Reading mutations in an antibody Fv against an EthD domain-containing protein

An asparagine on a helix is the landmark of this site on the target, an EthD domain-containing protein from Rhodobacterales. Its amide can both give and accept hydrogen bonds, and it has charged neighbours on one side and hydrophobic ones on the other. All the structures and binding effects here are computed, not measured.

The target sequence: MFVRCAFFKGKIKDGMEADFHIHWRENLLPLWSAFPNLQELRVMREVESDDPDSPFPLVMAMKFKTRDDIEEALNSPTRWQSKEVSKRLFDMFDGHVIHTVFAADQFDPM

The starting Fv: VH: EVQLVQSGAEVKKPGASVKVSCKASGYTDIFYIIHWVRQAPGQGLEWIGGIIFVNGRAKYRQKFQGRVTMTADTSTSTVYMELSSLRSEDTAVYYCARKPLVGLLVPGDGNNLVWGQGTLVTVSS VL: DVQVTQSPSSLSASVGDRVTITCRSSQSLDPYYAPYAFSWYLHKPGKAPQLLIYEASKRASGVPDRFSGSGSGTDFTLTISSLQPEDFATYYCMQGDLPVLTFGQGTKVEIK

Co-folded model of the target and the binder:
Amino acid sequence: MFVRCAFFKGKIKDGMEADFHIHWRENLLPLWSAFPNLQELRVMREVESDDPDSPFPLVMAMKFKTRDDIEEALNSPTRWQSKEVSKRLFDMFDGHVIHTVFAADQFDPM
Amino acid sequence: EVQLVQSGAEVKKPGASVKVSCKASGYTDIFYIIHWVRQAPGQGLEWIGGIIFVNGRAKYRQKFQGRVTMTADTSTSTVYMELSSLRSEDTAVYYCARKPLVGLLVPGDGNNLVWGQGTLVTVSS
Amino acid sequence: DVQVTQSPSSLSASVGDRVTITCRSSQSLDPYYAPYAFSWYLHKPGKAPQLLIYEASKRASGVPDRFSGSGSGTDFTLTISSLQPEDFATYYCMQGDLPVLTFGQGTKVEIK
Repeated sequence: MFVRCAFFKGKIKDGMEADFHIHWRENLLPLWSAFPNLQELRVMREVESDDPDSPFPLVMAMKFKTRDDIEEALNSPTRWQSKEVSKRLFDMFDGHVIHTVFAADQFDPM
Repeated sequence: EVQLVQSGAEVKKPGASVKVSCKASGYTDIFYIIHWVRQAPGQGLEWIGGIIFVNGRAKYRQKFQGRVTMTADTSTSTVYMELSSLRSEDTAVYYCARKPLVGLLVPGDGNNLVWGQGTLVTVSS
Repeated sequence: DVQVTQSPSSLSASVGDRVTITCRSSQSLDPYYAPYAFSWYLHKPGKAPQLLIYEASKRASGVPDRFSGSGSGTDFTLTISSLQPEDFATYYCMQGDLPVLTFGQGTKVEIK
């Protein structure tokens, strides 16, 4: 299985933390959840880090069965719509987004 | 203006299936969810499930899992809810309700549910 | 999984009375989003549910200012400051955490 992550590297602009989290939750989460072939979505907010110079206020992880499933999702109308809606999120954010695809193995705890 | 028009009332026998339609008009957007909610006589509003129109993915309340199927026909802007193995307690008014996936892209307070008129389904012997 | 407990289940009141209805969700949403997920509906027999309050405290278009909502976290309240004849109906709270909707059990407001 494969996980595509979006790492929001940078800082939320002063005074905009609440608006930033409301915007992605209200306007992006529904679109992200509707990506074709998506098996699982996690949206994670940083609570602490041992590197204060590399903050990641938000990380999004999308699980897919195959890499072809990722390509189909990225070429979908839903993905295009999410890019348009994301522009407002970036207005509240000083930084950039890093996208990384991981090959992932899942193990049950003993 | 978005309107949801449901199919007409149905009378069914126990063990049968019913398929209720919900047709949307007055819109061009594909990024919305259709929920199905019912009210049995003397009971409250009960969520059955929802279907995301653009990808046809549905989620059902656990109580209905295995008995309900929701489908979307993009060519007619219509969604369907089919409930199988009907019992007398399935007698209810069934509503569809539409919500945009992205409230930012709709004017005013349009990020709220728009309801269909309801469809009475009666299950009796 | 999520349950929304609404109280009271019914009440009798007179025109002009102040009415308070409460809901509690079994799920604690994050503090930024919790109010955005919560709404209140009025329902009369033979009609579709009518939105009263959305985002915990915002009145829908055309809803009189005698209706007010408040709350955050897991606890939410609808208040009708002075009950009118048209307000005798059943009221529902709803938590909407896409794709799931969870309704409270309802509160039937009857004329005394």

Numbering runs sequentially along each chain. At the start, heavy CDR3 lies against that asparagine, target Asn27. Heavy CDR1 covers target Leu31 and the helix around Gln81, heavy CDR2 reaches target Ala34, and the light chain meets target Ile22, Arg25, Pro30 and Arg45. Each mutant is compared with the parent, meaning the best design so far.

If the Fv is given tryptophan in place of light Tyr33, it is predicted to bind about as well as before. This CDR1 tyrosine rests against target Arg25, and the larger indole reaches Trp24 as well. Meanwhile, light Asp30 loses its salt bridge to target Arg25, so gain and loss may cancel. The parent keeps tyrosine.

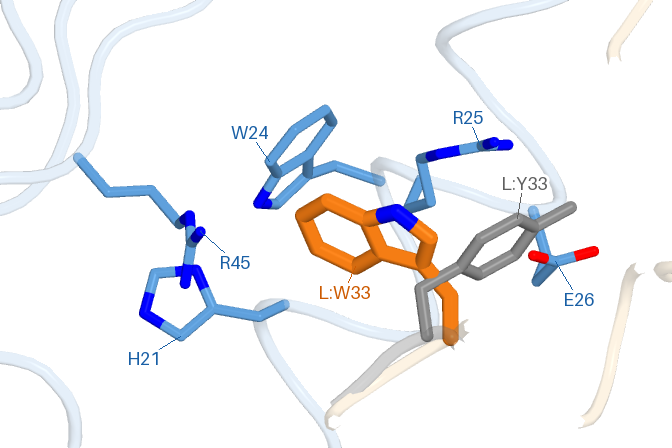
Tryptophan (orange) in place of light Tyr33 (gray), with target residues including Trp24, Arg25 and Glu26 in blue. Only one of the repeated predictions is pictured each time, with dashes for its possible hydrogen bonds; a bond that most other predictions lack is treated as absent in the text.

The mutant with proline in place of heavy Gly103 is classed, by prediction, as affinity-enhancing. The glycine, in CDR3, makes a backbone hydrogen bond to target Asn27, whereas proline packs against both Glu26 and Asn27. That hydrogen bond goes, as does the salt bridge from light Asp30 to target Arg25. The added packing and a stiffer loop plausibly outweigh those losses, and this mutant becomes the parent.

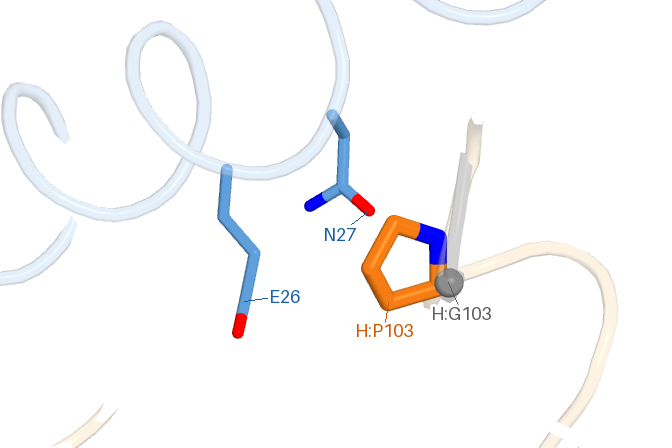
Proline in place of heavy Gly103, beside target Glu26 and Asn27.

For the mutant with isoleucine in place of heavy Leu105, leucine in place of light Phe38 and alanine in place of light Leu101, predicted affinity declines. Heavy Leu105 only grazes target Gln81 and Val85, while isoleucine settles against Gln81. Neither light position has a steady target contact before or after, so the contacts do not explain the decline. The smaller light side chains may support the loops less well. The parent stays.

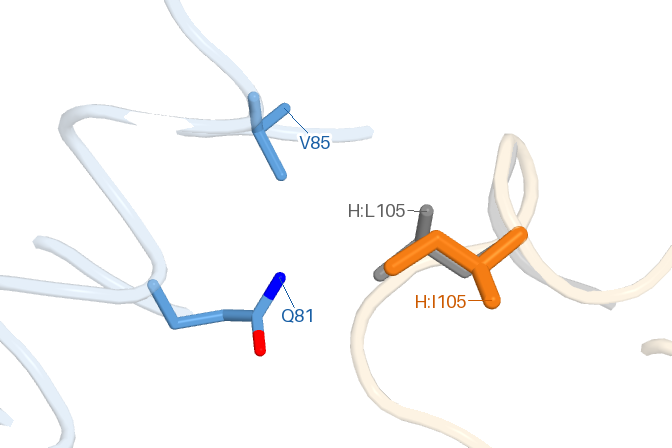
Isoleucine in place of heavy Leu105, with target Gln81 and Val85.

With aspartate in place of heavy Phe31, modelled binding deteriorates relative to the parent. This CDR1 ring lies across target Leu31, Pro77, Thr78 and Gln81, and aspartate holds on to none of them. A short, charged side chain seems a poor match for a patch with so much nonpolar surface. Contacts elsewhere shift in both directions, and phenylalanine is retained.

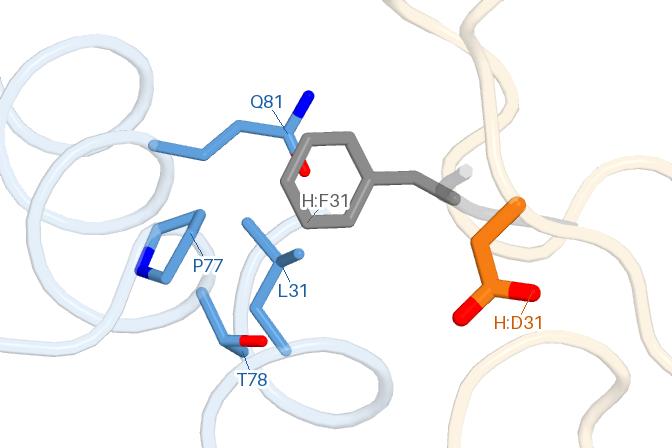
Aspartate in place of heavy Phe31, with target Leu31, Pro77, Thr78 and Gln81.

After putting threonine in place of heavy Leu104, glutamate in place of light Asp30 and leucine in place of light Asp97, computed affinity turns out far lower. Heavy Leu104 touches target Asn27 and Arg88 and hydrogen-bonds to Asn27 through its backbone, all of which threonine loses. Light Glu30 preserves the salt bridge that the parent's aspartate now makes with target Arg45. Light Leu97, in CDR3, has no charge to sustain the bridge to target Arg25. The lost polar links are likely causes, though their shares cannot be separated, and nothing is carried forward.

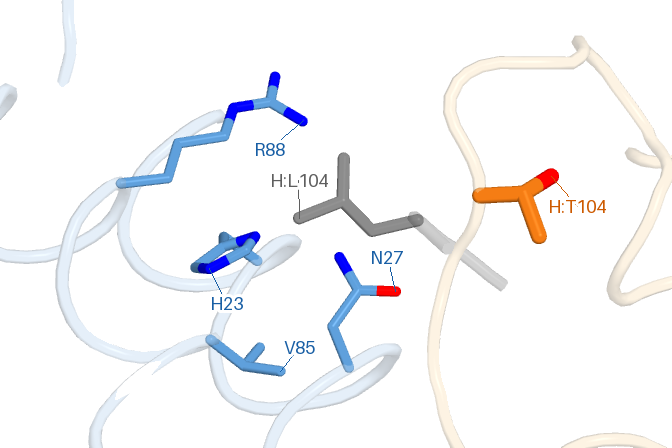
Threonine in place of heavy Leu104, with target His23, Asn27, Val85 and Arg88.

The thing to know about serine in place of heavy Val106 is that it leaves the predicted interaction essentially alone. Neither side chain makes lasting contact with the target, which probably explains why this CDR3 position accepts a polar residue. The parent is unchanged.

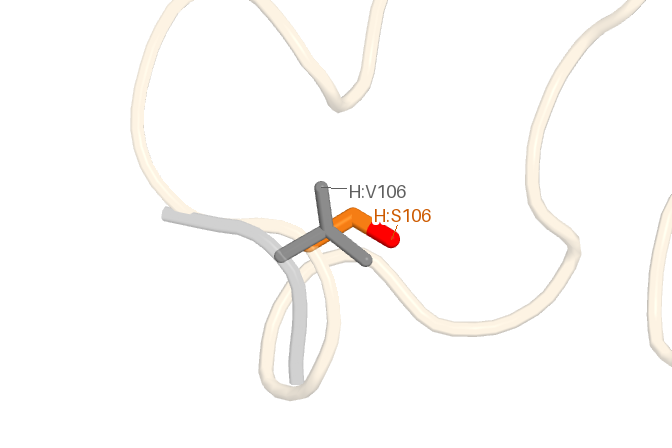
Serine in place of heavy Val106, with no target residue near enough to draw.

Given isoleucine in place of light Leu98, the Fv is expected to bind much as the parent does. Both isomers sit against target Pro30 from CDR3, so moving the branch point appears to change little. Leucine stays.

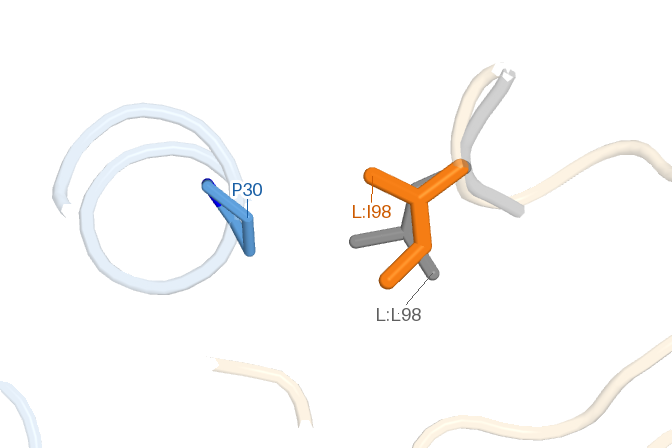
Isoleucine in place of light Leu98, beside target Pro30.

The mutant with tryptophan in place of heavy Ile52, tyrosine in place of heavy Val54 and aspartate in place of light Tyr33 is predicted to be strongly affinity-reducing. In the parent, both heavy CDR2 residues brush target Ala34, and heavy Val54 also skims target Thr78. Light Tyr33 lies along target Arg25 and Glu26. The mutant cannot be placed reliably on the target, so its contacts are unknown. Crowding in CDR2, or an acid repelled by target Glu26, is only a guess at the cause. The mutations are dropped.

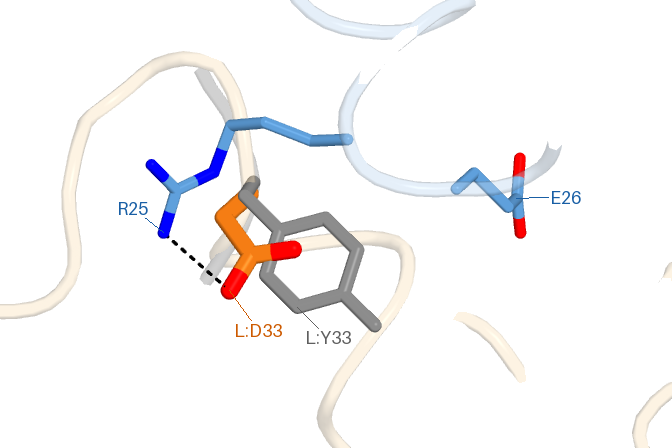
Aspartate in place of light Tyr33, with target Arg25 and Glu26.

For the mutant with phenylalanine in place of heavy Val102, alanine in place of heavy Leu104 and phenylalanine in place of light Leu98, predicted affinity improves. Heavy Phe102 keeps valine's contacts with target Asn27, Leu31 and Val85 and adds Gln81. Heavy Ala104 gives up packing on target Asn27 and Arg88 but retains the backbone hydrogen bond. Light Phe98 extends from target Pro30 to Ser33, and heavy CDR2 closes in on target Ser33 and Ala34. No single mutation can be credited from this comparison, and all three enter the new parent.

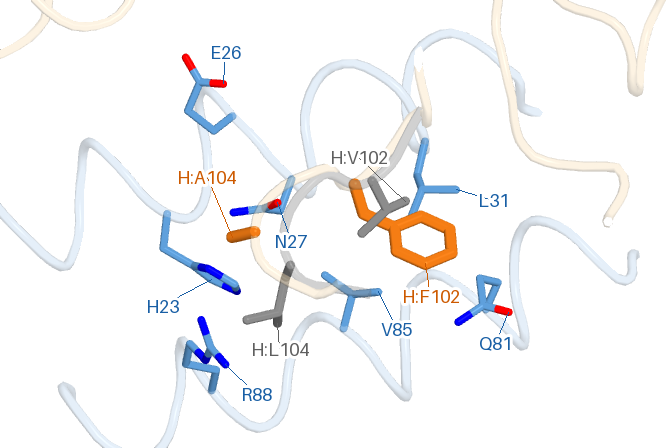
Phenylalanine in place of heavy Val102 and alanine in place of heavy Leu104, with target residues including Asn27, Leu31, Gln81, Val85 and Arg88.

With valine back in place of heavy Phe102, modelled binding improves relative to that parent. Valine lets go of target Gln81 but still meets Asn27, Leu31 and Val85. New hydrogen bonds join heavy Asn55 to the backbone of target Ser33, and light Tyr32 to target Arg45, so the smaller residue may let the Fv seat better. The previous gain therefore seems to come from heavy Ala104, light Phe98 or both. This mutant becomes the parent.

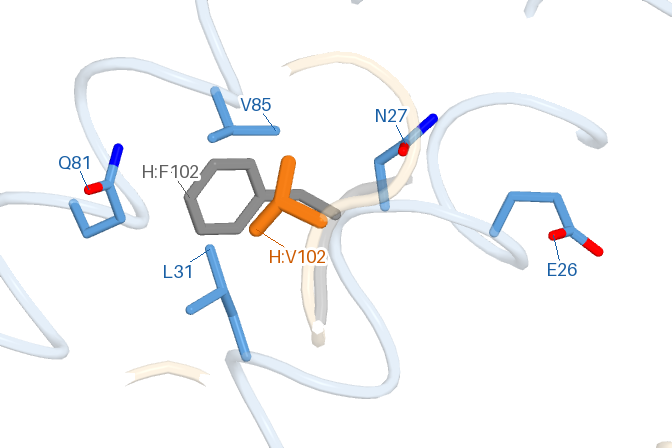
Valine in place of heavy Phe102, with target Glu26, Asn27, Leu31, Gln81 and Val85.

Computed affinity with threonine in place of heavy Phe31 turns out lower. Where the ring spans target Leu31, Pro77, Thr78 and Gln81, threonine just grazes Gln81. Since a neutral residue falls short here as aspartate does, the loss of a broad hydrophobic surface is a likelier explanation than charge alone. Phenylalanine stays.

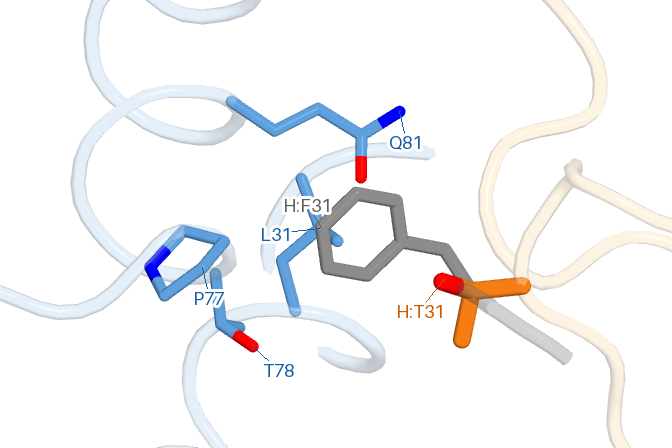
Threonine in place of heavy Phe31, with target Leu31, Pro77, Thr78 and Gln81.

The thing to know about combining aspartate in place of heavy Ile52, methionine in place of heavy Val54 and glutamine in place of light Tyr36 is that it greatly weakens the predicted interaction. The parent's isoleucine now packs against target Ser33 and Ala34, and its valine against Ala34. Their replacements scarcely reach target Ala34 and Thr78, respectively, and heavy Asn55 loses its hydrogen bonds to the target backbone at Ser33 and Phe35. Light Gln36 touches target Ile22 as tyrosine does. That points toward a loosened heavy CDR2, without clearing the light mutation. The parent stands.

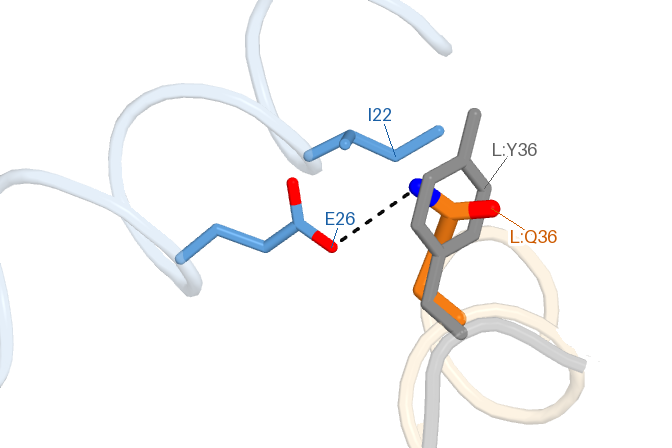
Glutamine in place of light Tyr36, with target Ile22 and Glu26.

If the Fv is given tryptophan in place of heavy Val102, it is expected to bind far worse. The indole keeps valine's contacts with target Leu31 and Val85 but loses Asn27, and the backbone hydrogen bond from heavy Ala104 to that asparagine disappears too. Its bulk probably pushes CDR3 out of position, which fits phenylalanine also trailing valine. Valine is kept.

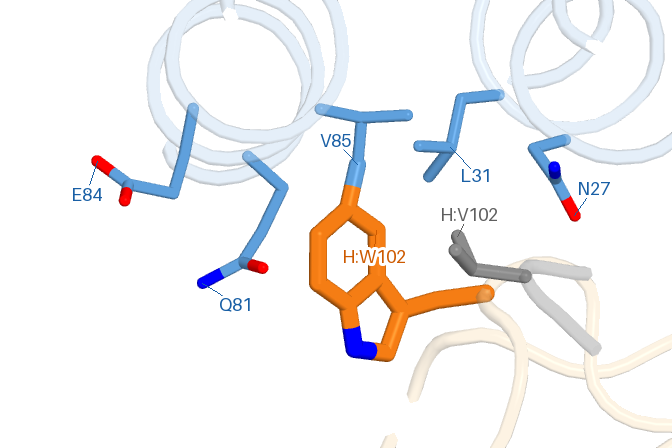
Tryptophan in place of heavy Val102, with target Asn27, Leu31, Gln81, Glu84 and Val85.

The mutant with phenylalanine in place of light Leu29, valine in place of light Tyr36 and isoleucine in place of light Phe98 is computed to be strongly affinity-reducing. Light position 29 loses its faint touch on target Arg25, while light Val36 keeps target Ile22 and adds Glu26. Light Ile98 reaches only target Pro30, where the ring also covers Leu29 and Ser33. Heavy CDR2 again loses contacts, and light Glu55 comes near the like-charged target Glu26. Any of these changes could contribute, and the parent is retained.

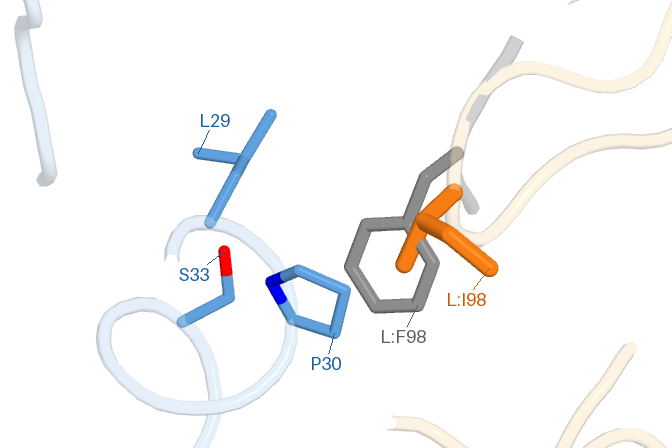
Isoleucine in place of light Phe98, with target Leu29, Pro30 and Ser33.

The best design overall has proline in place of heavy Gly103, alanine in place of heavy Leu104 and phenylalanine in place of light Leu98. It is predicted to bind far better than the start, with a confidently modelled interface.

Its sequence: VH: EVQLVQSGAEVKKPGASVKVSCKASGYTDIFYIIHWVRQAPGQGLEWIGGIIFVNGRAKYRQKFQGRVTMTADTSTSTVYMELSSLRSEDTAVYYCARKPLVPALVPGDGNNLVWGQGTLVTVSS VL: DVQVTQSPSSLSASVGDRVTITCRSSQSLDPYYAPYAFSWYLHKPGKAPQLLIYEASKRASGVPDRFSGSGSGTDFTLTISSLQPEDFATYYCMQGDFPVLTFGQGTKVEIK

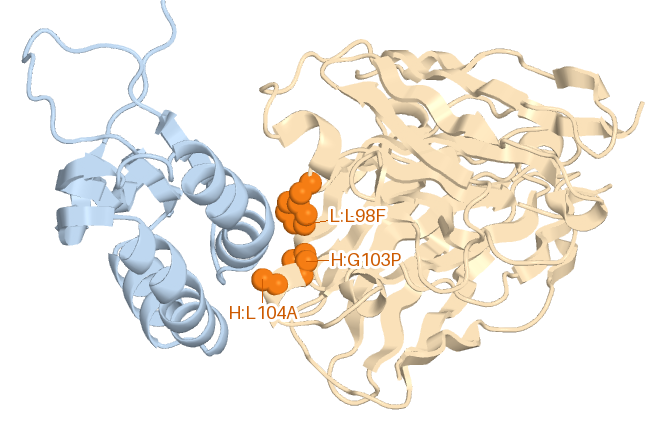
The whole final complex, with the target pale blue, the Fv pale orange and the side chains that differ from the start as orange spheres.

For this target, the predictions favor a compact heavy CDR3 against target Asn27: valine at heavy 102, proline at 103, and a residue at 104 that preserves the backbone hydrogen bond, for which alanine suffices. They also favor a broad hydrophobic ring at heavy 31, over target Leu31 and Pro77. On the less direct evidence of combined mutations, they favor phenylalanine at light 98 over target Pro30, an acid at light 97 facing target Arg25, and tyrosines at light 33 and 36. The same kind of evidence supports modest aliphatic residues at heavy 52 and 54, with heavy Asn55 bonding to the target backbone nearby. The predictions disfavor bulky aromatics at heavy 102, small polar residues at heavy 31, and combinations that pull heavy CDR2 off target Ser33 and Ala34.